The binder covers a stretch of strands on ribosomal protein S30 from Nonlabens, along with the neighbouring loops and one side of a helix. This surface mixes acidic and basic side chains with polar groups and an aromatic ring, and the binder, a 78-residue miniprotein, lays two helices across it. All structures and binding effects described here come from computation, not from experiment.

The target sequence, which may be one domain of the protein: MEVVFNYQHVTGSTELEAYTKEKLQTIFDRYDWVTRADVFFRLENTSSRETGMIANIRLSAPGPRLFAEESHDTFKESVAKAVDQLKTQCEKRKASLIDHA

The starting binder: MTYEELLERYEEVQEGKQAVAEELQAYRRRFNQRQQETGPDEDSEEAYETFIENRDAFSARLDFFNSQLDELEEEMAQ

A model of the two together, with the target as the first chain:
């Protein structure tokens, strides 16, 4: 399983990458047909500090890729929320693959 | 413009920026919900490309508000 990080004018950290890999592992463990995750980090200038740390995650799988984007006041929260969104999408893709067998 | 008029304008621009930021968050939430509801088909790739284009348009609107705030801050500092 491959995880690729992309920082858009943001300094990365080994702690953030380790956290992100740990959260993504919960997907890889359950949905072994997911082969790769591309993770994009960037800042978003809003009027308050309640949002602005974007995690955009793209999962590679058979068929179309799966996408989620979250923006919160920490990258870790944005990652956790994006992974939750992707788990729901993975469950639906699993059901669709079974139905078309 | 007087200092008080500049402050009032500053607050109005701040409120406009906040409204756009809230609209963007709602739009992002709807994108995620749609991705969950649509399921695995080719529409998800097209929906993603559209989302990125619109998200970048929101960013440009926020940048515009930020430039207005910068200009007002310079005037208020005089």
């Amino acid at each position: 399983m491959e995880v690729v990080f992309n920082y858009q004018h943001v300094t990365g950290s080994t702690e953030l990458e380790a956290y992100t890999k740990e959260k993504l592992q919960t997907i890889f463990d359950r949905y072994d047909w997911v082969t790769r995750a591309d993770v994009f980090f960037r800042l978003e200038n809003t009027s308050s500090r309640e949002t602005g740390m974007i995690a955009n995650i793209r999962l590679s799988a058979p068929g179309p890729r799966l996408f989620a984007e979250e923006s919160h006041d920490t990258f870790k929260e944005s990652v956790a929320k994006a992974v939750d969104q992707l788990k729901t999408q993975c469950e639906k893709r699993k059901a669709s693959l079974i139905d078309h067998a | 413009m007087t200092y008080e008029e500049l402050l009032e304008r500053y607050e109005e621009v701040q409120e406009g920026k906040q409204a756009v930021a809230e609209e963007l968050q709602a739009y992002r939430r709807r994108f995620n919900q749609r991705q969950q509801e649509t399921g695995p088909d080719e529409d998800s790739e097209e929906a993603y490309e559209t989302f990125i284009e619109n998200r970048d348009a929101f960013s440009a609107r926020l940048d515009f508000f930020n430039s207005q705030l910068d200009e007002l801050e310079e005037e208020m500092a005089q």

Each variant is compared with the parent sequence, meaning the best design up to that point. Replacements are always in the binder.

The first variant has glutamate in place of Ala21, a first-helix residue that rests against the target's Thr46. In silico it performs about as well as the parent sequence, which is kept. Glu21 only grazes the target's Asn45, suggesting that the added charge finds no useful partner.

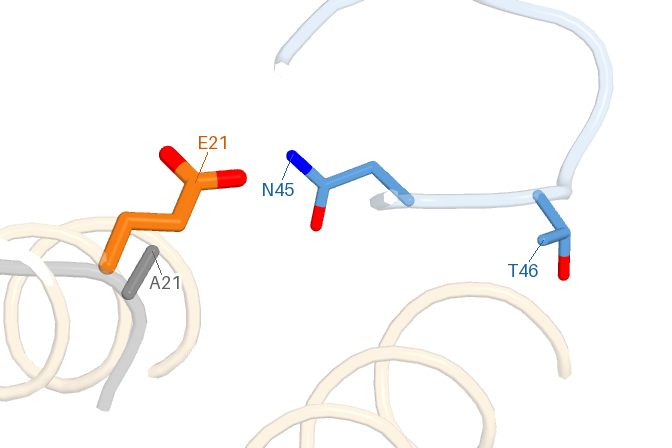
Glutamate in place of Ala21 near the target's Asn45 and Thr46, with the old side chain gray, the new one orange and target residues blue. Here and below, any dashes link polar atoms that lie close in one sampled model; the description keeps to bonds found in a majority of the models.

Next comes alanine in place of Arg28, which forms salt bridges from the first helix to the target's Glu44 and Glu69 and lies against Glu69, Glu70 and Ser71. This variant underperforms badly in silico, and no reliable binding pose emerges. A methyl group can neither reach the acidic patch nor balance its charge, which probably explains the loss.

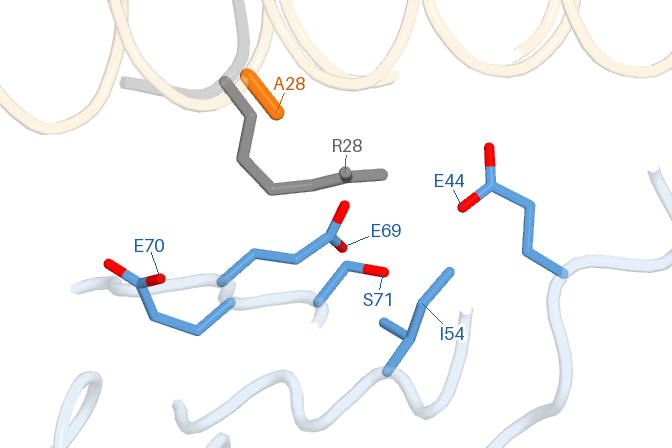
Alanine in place of Arg28, with the target's Glu44, Glu69, Glu70 and Ser71.

One variant combines asparagine in place of Leu24, tyrosine in place of Glu37, leucine in place of Pro40 and tyrosine in place of Arg55. In that order, the old residues lean on the target's Glu44, brush Lys92, touch Ser96 and pair with Glu69. The combination heavily underperforms in silico, leaving its placement uncertain. Losing a nonpolar contact and a salt bridge could matter, but the effects cannot be separated.

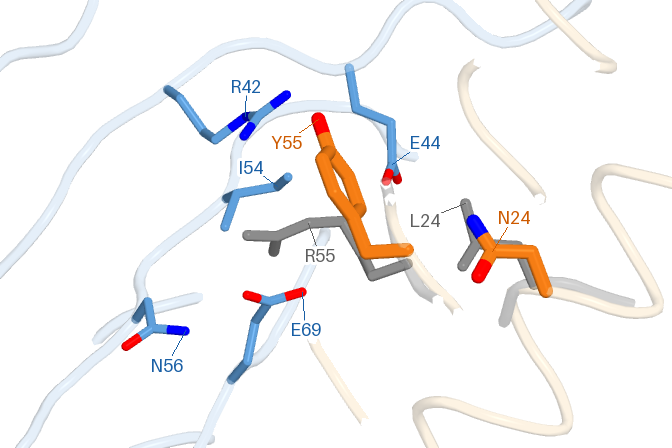
Tyrosine in place of Arg55 and asparagine in place of Leu24, overlaid on the parent pose near the target's Arg42, Glu44 and Glu69.

Another brings leucine in place of Gln36, aspartate in place of Glu45, arginine in place of Tyr48 and asparagine in place of Asp56. Gln36 hydrogen-bonds to the target's Gln85, while the other three, all in the second helix, engage the target's Arg65, Asn56 and Arg42 respectively. In silico, the variant underperforms. Leu36 gives up the bond to Gln85, Asp45 keeps a salt bridge but loses its backbone bond, and the binder's Asn56 reduces a salt bridge to a hydrogen bond. Arg48 also puts positive charge beside the target's Arg58. Any of these might contribute.

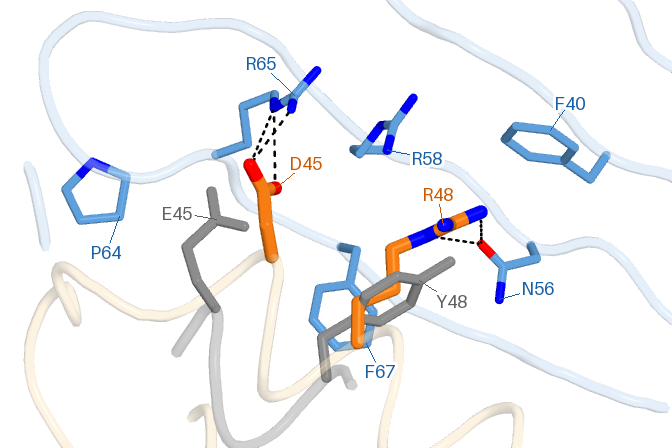
Arginine in place of Tyr48 and aspartate in place of Glu45, with the target's Asn56, Arg58, Arg65 and Phe67.

In the loop between the binder's helices, glutamate is tried in place of Pro40, which touches the target's Ser96. It outperforms the parent sequence in silico and is carried forward. Glu40 lies along the target's Lys92 and Arg93, and the backbones of the binder's Glu37 and Gly39 gain hydrogen bonds to those residues. Removing the rigid proline may let the loop settle against this basic helix, where a negative charge is also welcome.

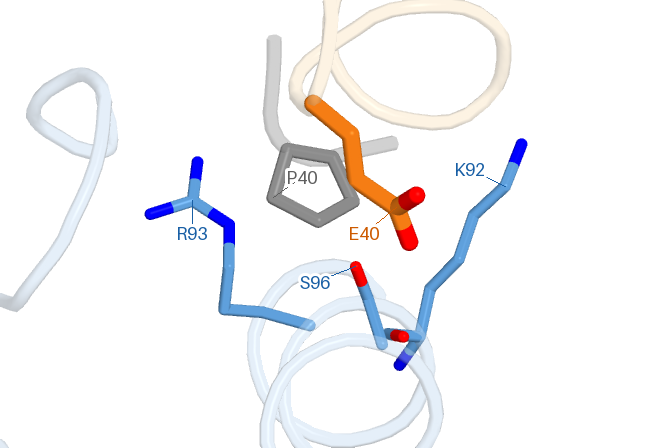
Glutamate in place of Pro40, with the target's Lys92, Arg93 and Ser96.

Histidine in place of Asn66 alters a second-helix contact with the target's Asn45. The result underperforms in silico. His66 still meets Asn45, but farther away the binder's Glu40 loses touch with the target's Lys92, and Glu45 no longer lies against the target's Arg65 and Phe67. The ring may nudge the whole binder, though the local contacts offer no explanation.

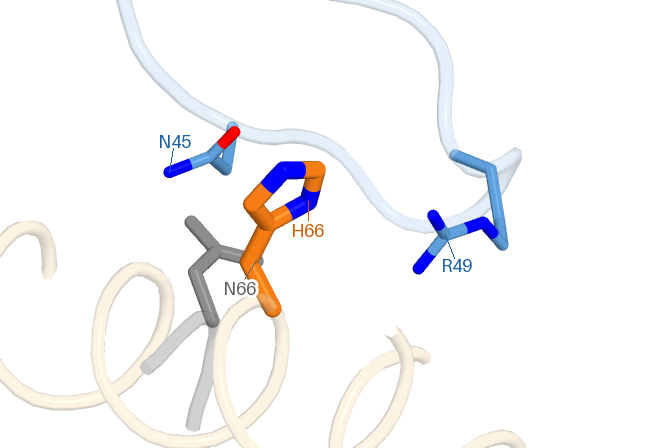
Histidine in place of Asn66, with the target's Asn45 and Arg49.

Aspartate in place of Glu45 is now tested alone. The glutamate pairs with the side chain of the target's Arg65, hydrogen-bonds to its backbone and rests on Phe67. Shortening it makes the design underperform by a wide margin in silico. Asp45 forms salt bridges with the target's Arg58 and Arg65, yet the backbone bond and the Phe67 contact disappear, as does the bond from the binder's Tyr48 to the target's Asn56. Charge alone seems insufficient without the reach of glutamate.

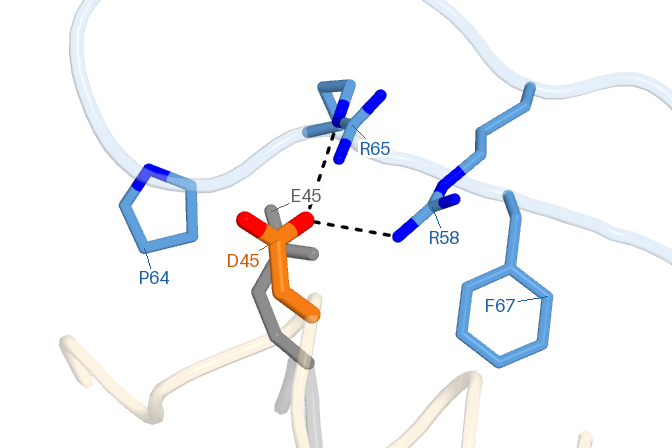
Aspartate in place of Glu45, with the target's Arg58, Arg65 and Phe67.

Lysine in place of Arg28 changes the group that bridges the target's Glu44 and Glu69 while keeping its charge. In silico this variant greatly underperforms, and it cannot be placed on the target with confidence. Taken with the alanine result, this suggests that the site needs arginine's broad, flat guanidinium group, which can donate hydrogen bonds in several directions at once.

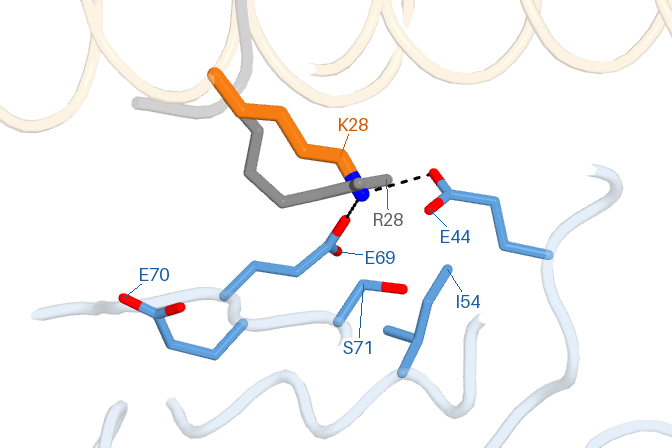
Lysine in place of Arg28, with the target's Glu44, Glu69, Glu70 and Ser71.

Histidine in place of Ser44 enlarges a second-helix residue that only skims the target's Pro64, Arg65 and Phe67. The variant is roughly level with the parent sequence in silico, so serine stays. His44 settles against Pro64 and Phe67 and hydrogen-bonds to the Arg65 backbone. Why this brings no gain is unclear, but a fuller set of contacts evidently need not improve a prediction.

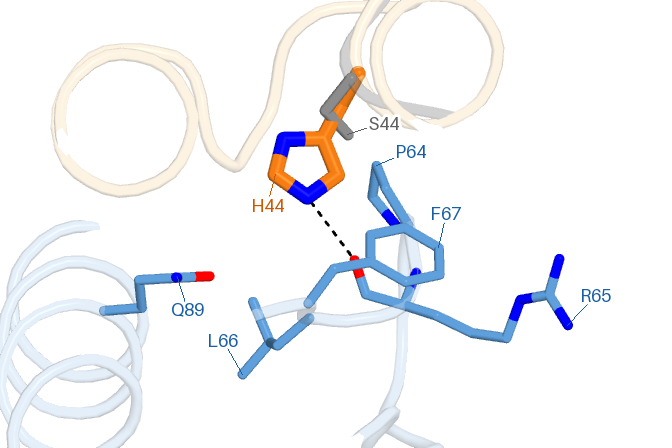
Histidine in place of Ser44, with the target's Pro64, Arg65 and Phe67.

The following variant carries proline in place of Tyr48, whose side chain hydrogen-bonds to the target's Asn56 and lies against Phe67. It underperforms severely in silico and yields no dependable pose. Proline removes the aromatic ring and hydroxyl, and it also lacks the backbone amide hydrogen that a helix uses. Lost contacts and a distorted second helix are both plausible causes.

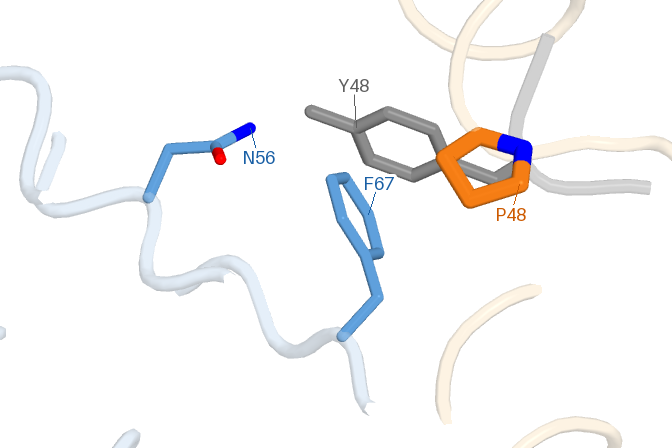
Proline in place of Tyr48, with the target's Asn56 and Phe67.

Late in the first helix, isoleucine goes in place of Gln36, which hydrogen-bonds to the target's Gln85 and touches Thr88 and Gln89. This design outperforms in silico and becomes the parent sequence. Ile36 keeps the Thr88 and Gln89 contacts, its backbone bonds to the target's Lys92, and the binder's Glu40 gains a hydrogen bond to the target's Ser96. A nonpolar side chain may fit this helix face well enough to outweigh the lost Gln85 bond. The earlier leucine came with other replacements, so it is no fair comparison.

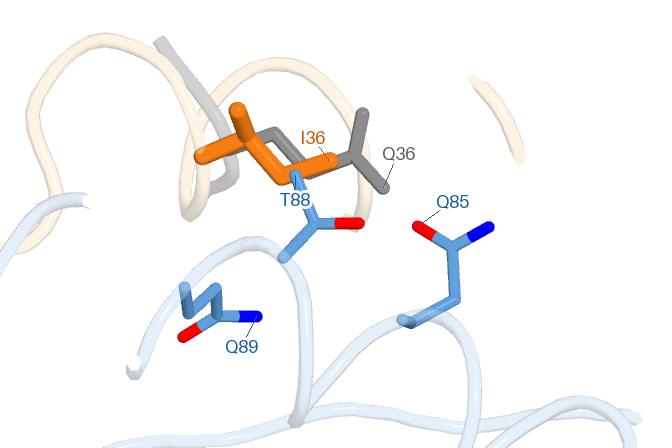
Isoleucine in place of Gln36, with the target's Gln85, Thr88 and Gln89.

Alanine in place of Leu24 trims the side chain that leans on the target's Glu44. In silico, the variant underperforms sharply. Ala24 makes no lasting contact, and the binder's Asn32 and Ile36 lose their packing against the target's Gln85 and Gln89. Leucine probably supplies bulk that seats the first helix, and it may shelter the nearby salt bridge from the binder's Arg28.

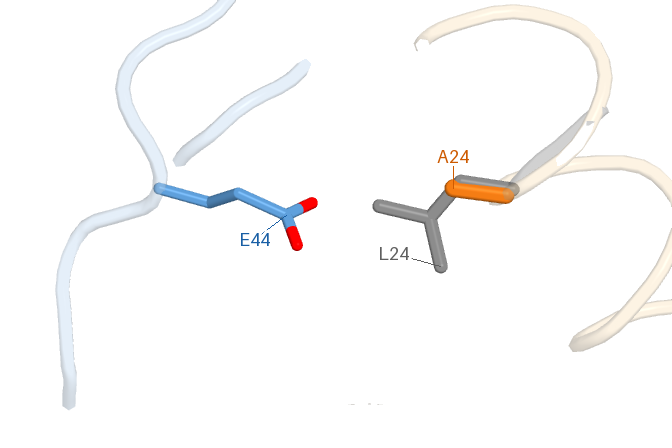
Alanine in place of Leu24, with the target's Glu44.

A further variant has leucine in place of Gln18, tyrosine in place of Asn32, aspartate in place of Glu40 and tyrosine in place of Leu62. Gln18 has no stable partner in this parent sequence. Asn32 hydrogen-bonds to the target's Glu70 and Glu69 backbone, Glu40 to Ser96 and the Arg93 backbone, and Leu62 touches Asn45. Together the replacements underperform markedly in silico. Tyr32 bonds to the target's Thr88 instead of the strand, and Asp40 pairs with Arg93 while the loop's backbone bonds to the target helix vanish. Tyr62 adds contact with the target's Thr46, and Leu18 stays unengaged. The lost hydrogen bonds are likely suspects, though no replacement is isolated.

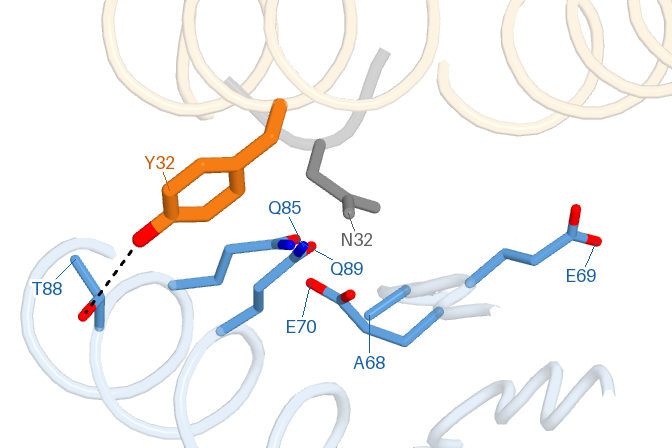
Tyrosine in place of Asn32, with the target's Glu69, Glu70, Gln85 and Thr88.

Then come arginine in place of Lys17, glycine in place of Ala21, methionine in place of Gln35 and alanine in place of Asn66. Lys17 lies against the target's Thr46 and Ser47. The others make only glancing contact with the target, Ala21 at Thr46, Gln35 at Phe67 and Gln89, and Asn66 at Asn45. The set outperforms in silico, and all four pass into the parent sequence. Arg17 hydrogen-bonds to the backbone of the target's Asn45 and Thr46, Met35 rests on Phe67, and Ala66 fits against Asn45, while Gly21 has no steady partner. A closer hold on the target loop and nonpolar cover for Phe67 could both help, but the credit belongs to the group.

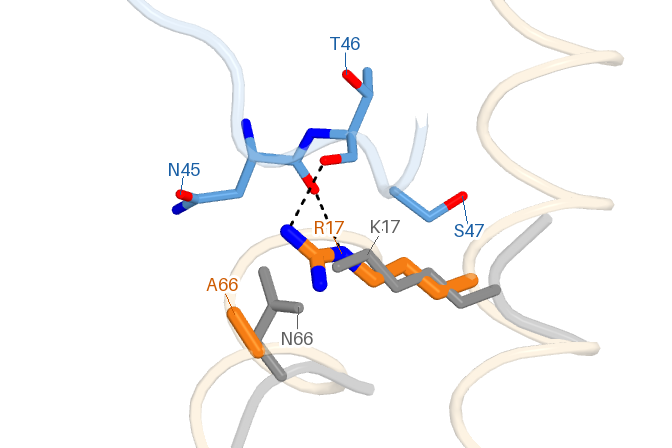
Arginine in place of Lys17 and alanine in place of Asn66, with the target's Asn45, Thr46 and Ser47.

Lysine in place of Arg17 is combined with valine in place of Glu40, tryptophan in place of Phe51 and glutamine in place of Arg55. Arg17 holds the target's loop backbone, Glu40 bonds to its Arg93 and Ser96, and Phe51 and Arg55 meet its Glu69 through packing and a salt bridge. This variant strongly underperforms in silico, with no trustworthy pose. Lost polar contacts or crowding by tryptophan could be responsible.

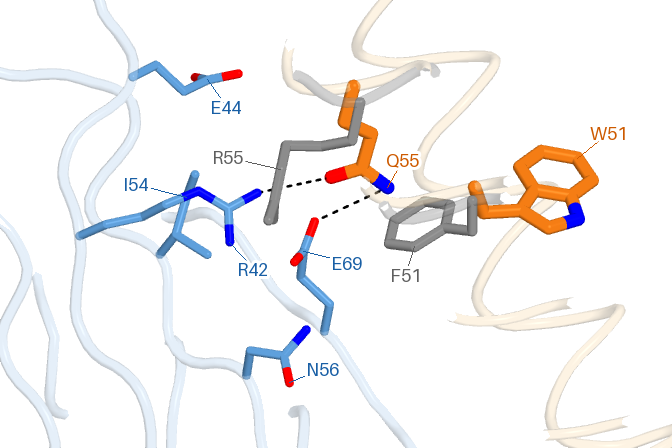
Glutamine in place of Arg55 and tryptophan in place of Phe51, with the target's Arg42, Glu44 and Glu69.

Another set puts tyrosine in place of Phe31, arginine in place of Asn32, valine in place of Ile36 and asparagine in place of Ser59. In order, the originals rest on the target's Phe67, bond to Glu69 and Glu70, touch Thr88, and graze Arg42 and Glu44. In silico the design underperforms by a large amount, and its position is unresolved. Arginine may be too long for the space asparagine fills, although the other replacements could matter as much.

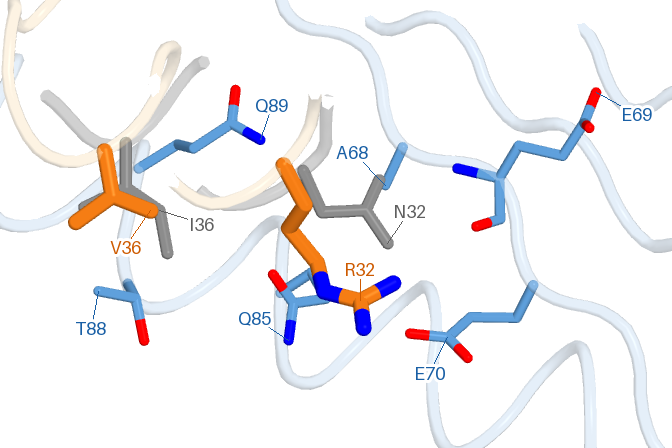
Arginine in place of Asn32 and valine in place of Ile36, overlaid on the parent pose near the target's Glu69, Glu70, Gln85 and Thr88.

Histidine in place of Asn32 arrives with threonine in place of Met35, tyrosine in place of Glu40 and glutamate in place of Tyr48. Asn32 and Glu40 hydrogen-bond to the target's strand and helix respectively, while Met35 and Tyr48 both cover its Phe67. The variant badly underperforms in silico, and no convincing complex forms. With these regions disturbed together, the cause cannot be assigned.

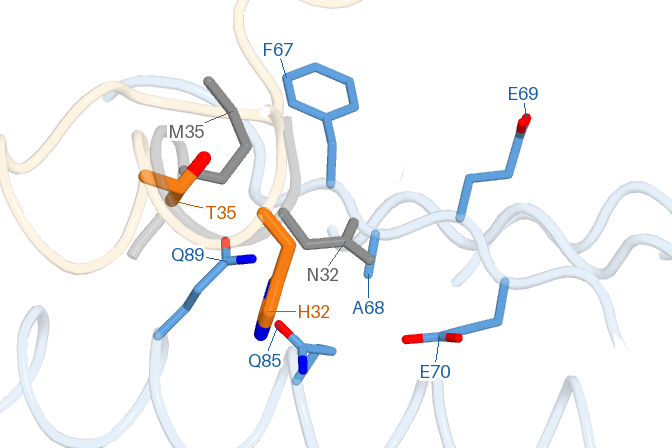
Histidine in place of Asn32 and threonine in place of Met35, overlaid on the parent pose near the target's Phe67, Glu69, Glu70 and Gln85.

A different combination uses leucine in place of Arg17, asparagine in place of Ile36, glutamate in place of Ile52 and glutamine in place of Ala66. Arg17 and Ala66 meet the target loop around Asn45, Ile36 sits on the target's Thr88, and Ile52 brushes the target's Asn56 and Glu69. It underperforms heavily in silico. Asn36 bonds to the target's Gln85, Glu52 pairs with Arg58 and Gln66 still touches Asn45, but Leu17 cannot keep arginine's hydrogen bonds. The binder's Leu24 and Met35 also come away from the target's Glu44 and Phe67. The new polar contacts apparently fail to make up for these losses.

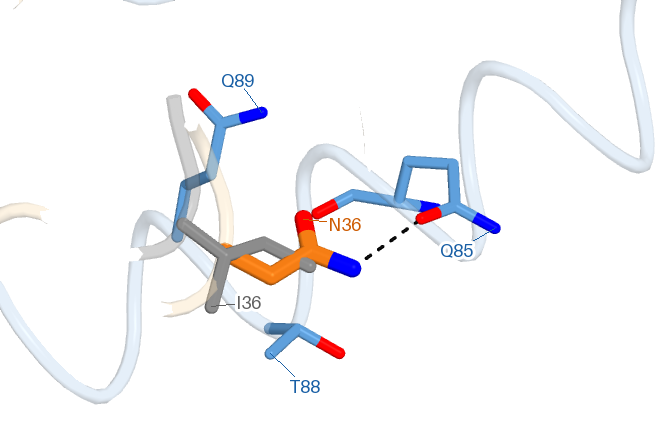
Asparagine in place of Ile36, with the target's Gln85, Thr88 and Gln89.

The best design overall carries Arg17, Gly21, Met35, Ile36, Glu40 and Ala66. It far outperforms the starting binder in silico, and its interface is predicted with confidence.

Its sequence: MTYEELLERYEEVQEGRQAVGEELQAYRRRFNQRMIETGEDEDSEEAYETFIENRDAFSARLDFFASQLDELEEEMAQ

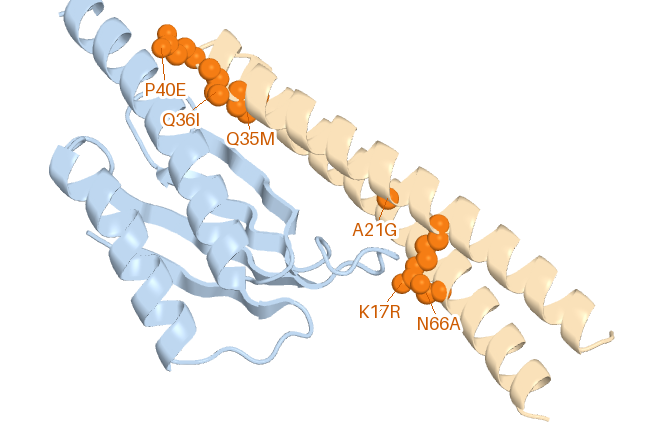
The final complex, with the target pale blue, the binder pale orange and side chains that differ from the start as orange spheres.

For this target, the predictions favor arginine at binder position 28, bridging the target's Glu44 and Glu69, with the bulk of leucine at position 24 beside it. They favor glutamate at 45, long enough to reach the backbone of the target's Arg65, and tyrosine over proline at 48, near the target's Asn56 and Phe67. Against the target helix, isoleucine at 36 and glutamate at 40 each improve predicted binding on their own.

Support is less direct for Arg17 on the target loop, Asn32 along the strand, Phe31 and Met35 over the target's Phe67, and Phe51, Arg55 and Asp56 around its Glu69 and Arg42, since these change only in groups. Binder positions 21 and 44 accept the larger residues tried without benefit. The predictions argue against shortening the side chains at 24, 28 and 45, even where charge is preserved, against histidine at 66, and against trading well-placed backbone hydrogen bonds for extra salt bridges.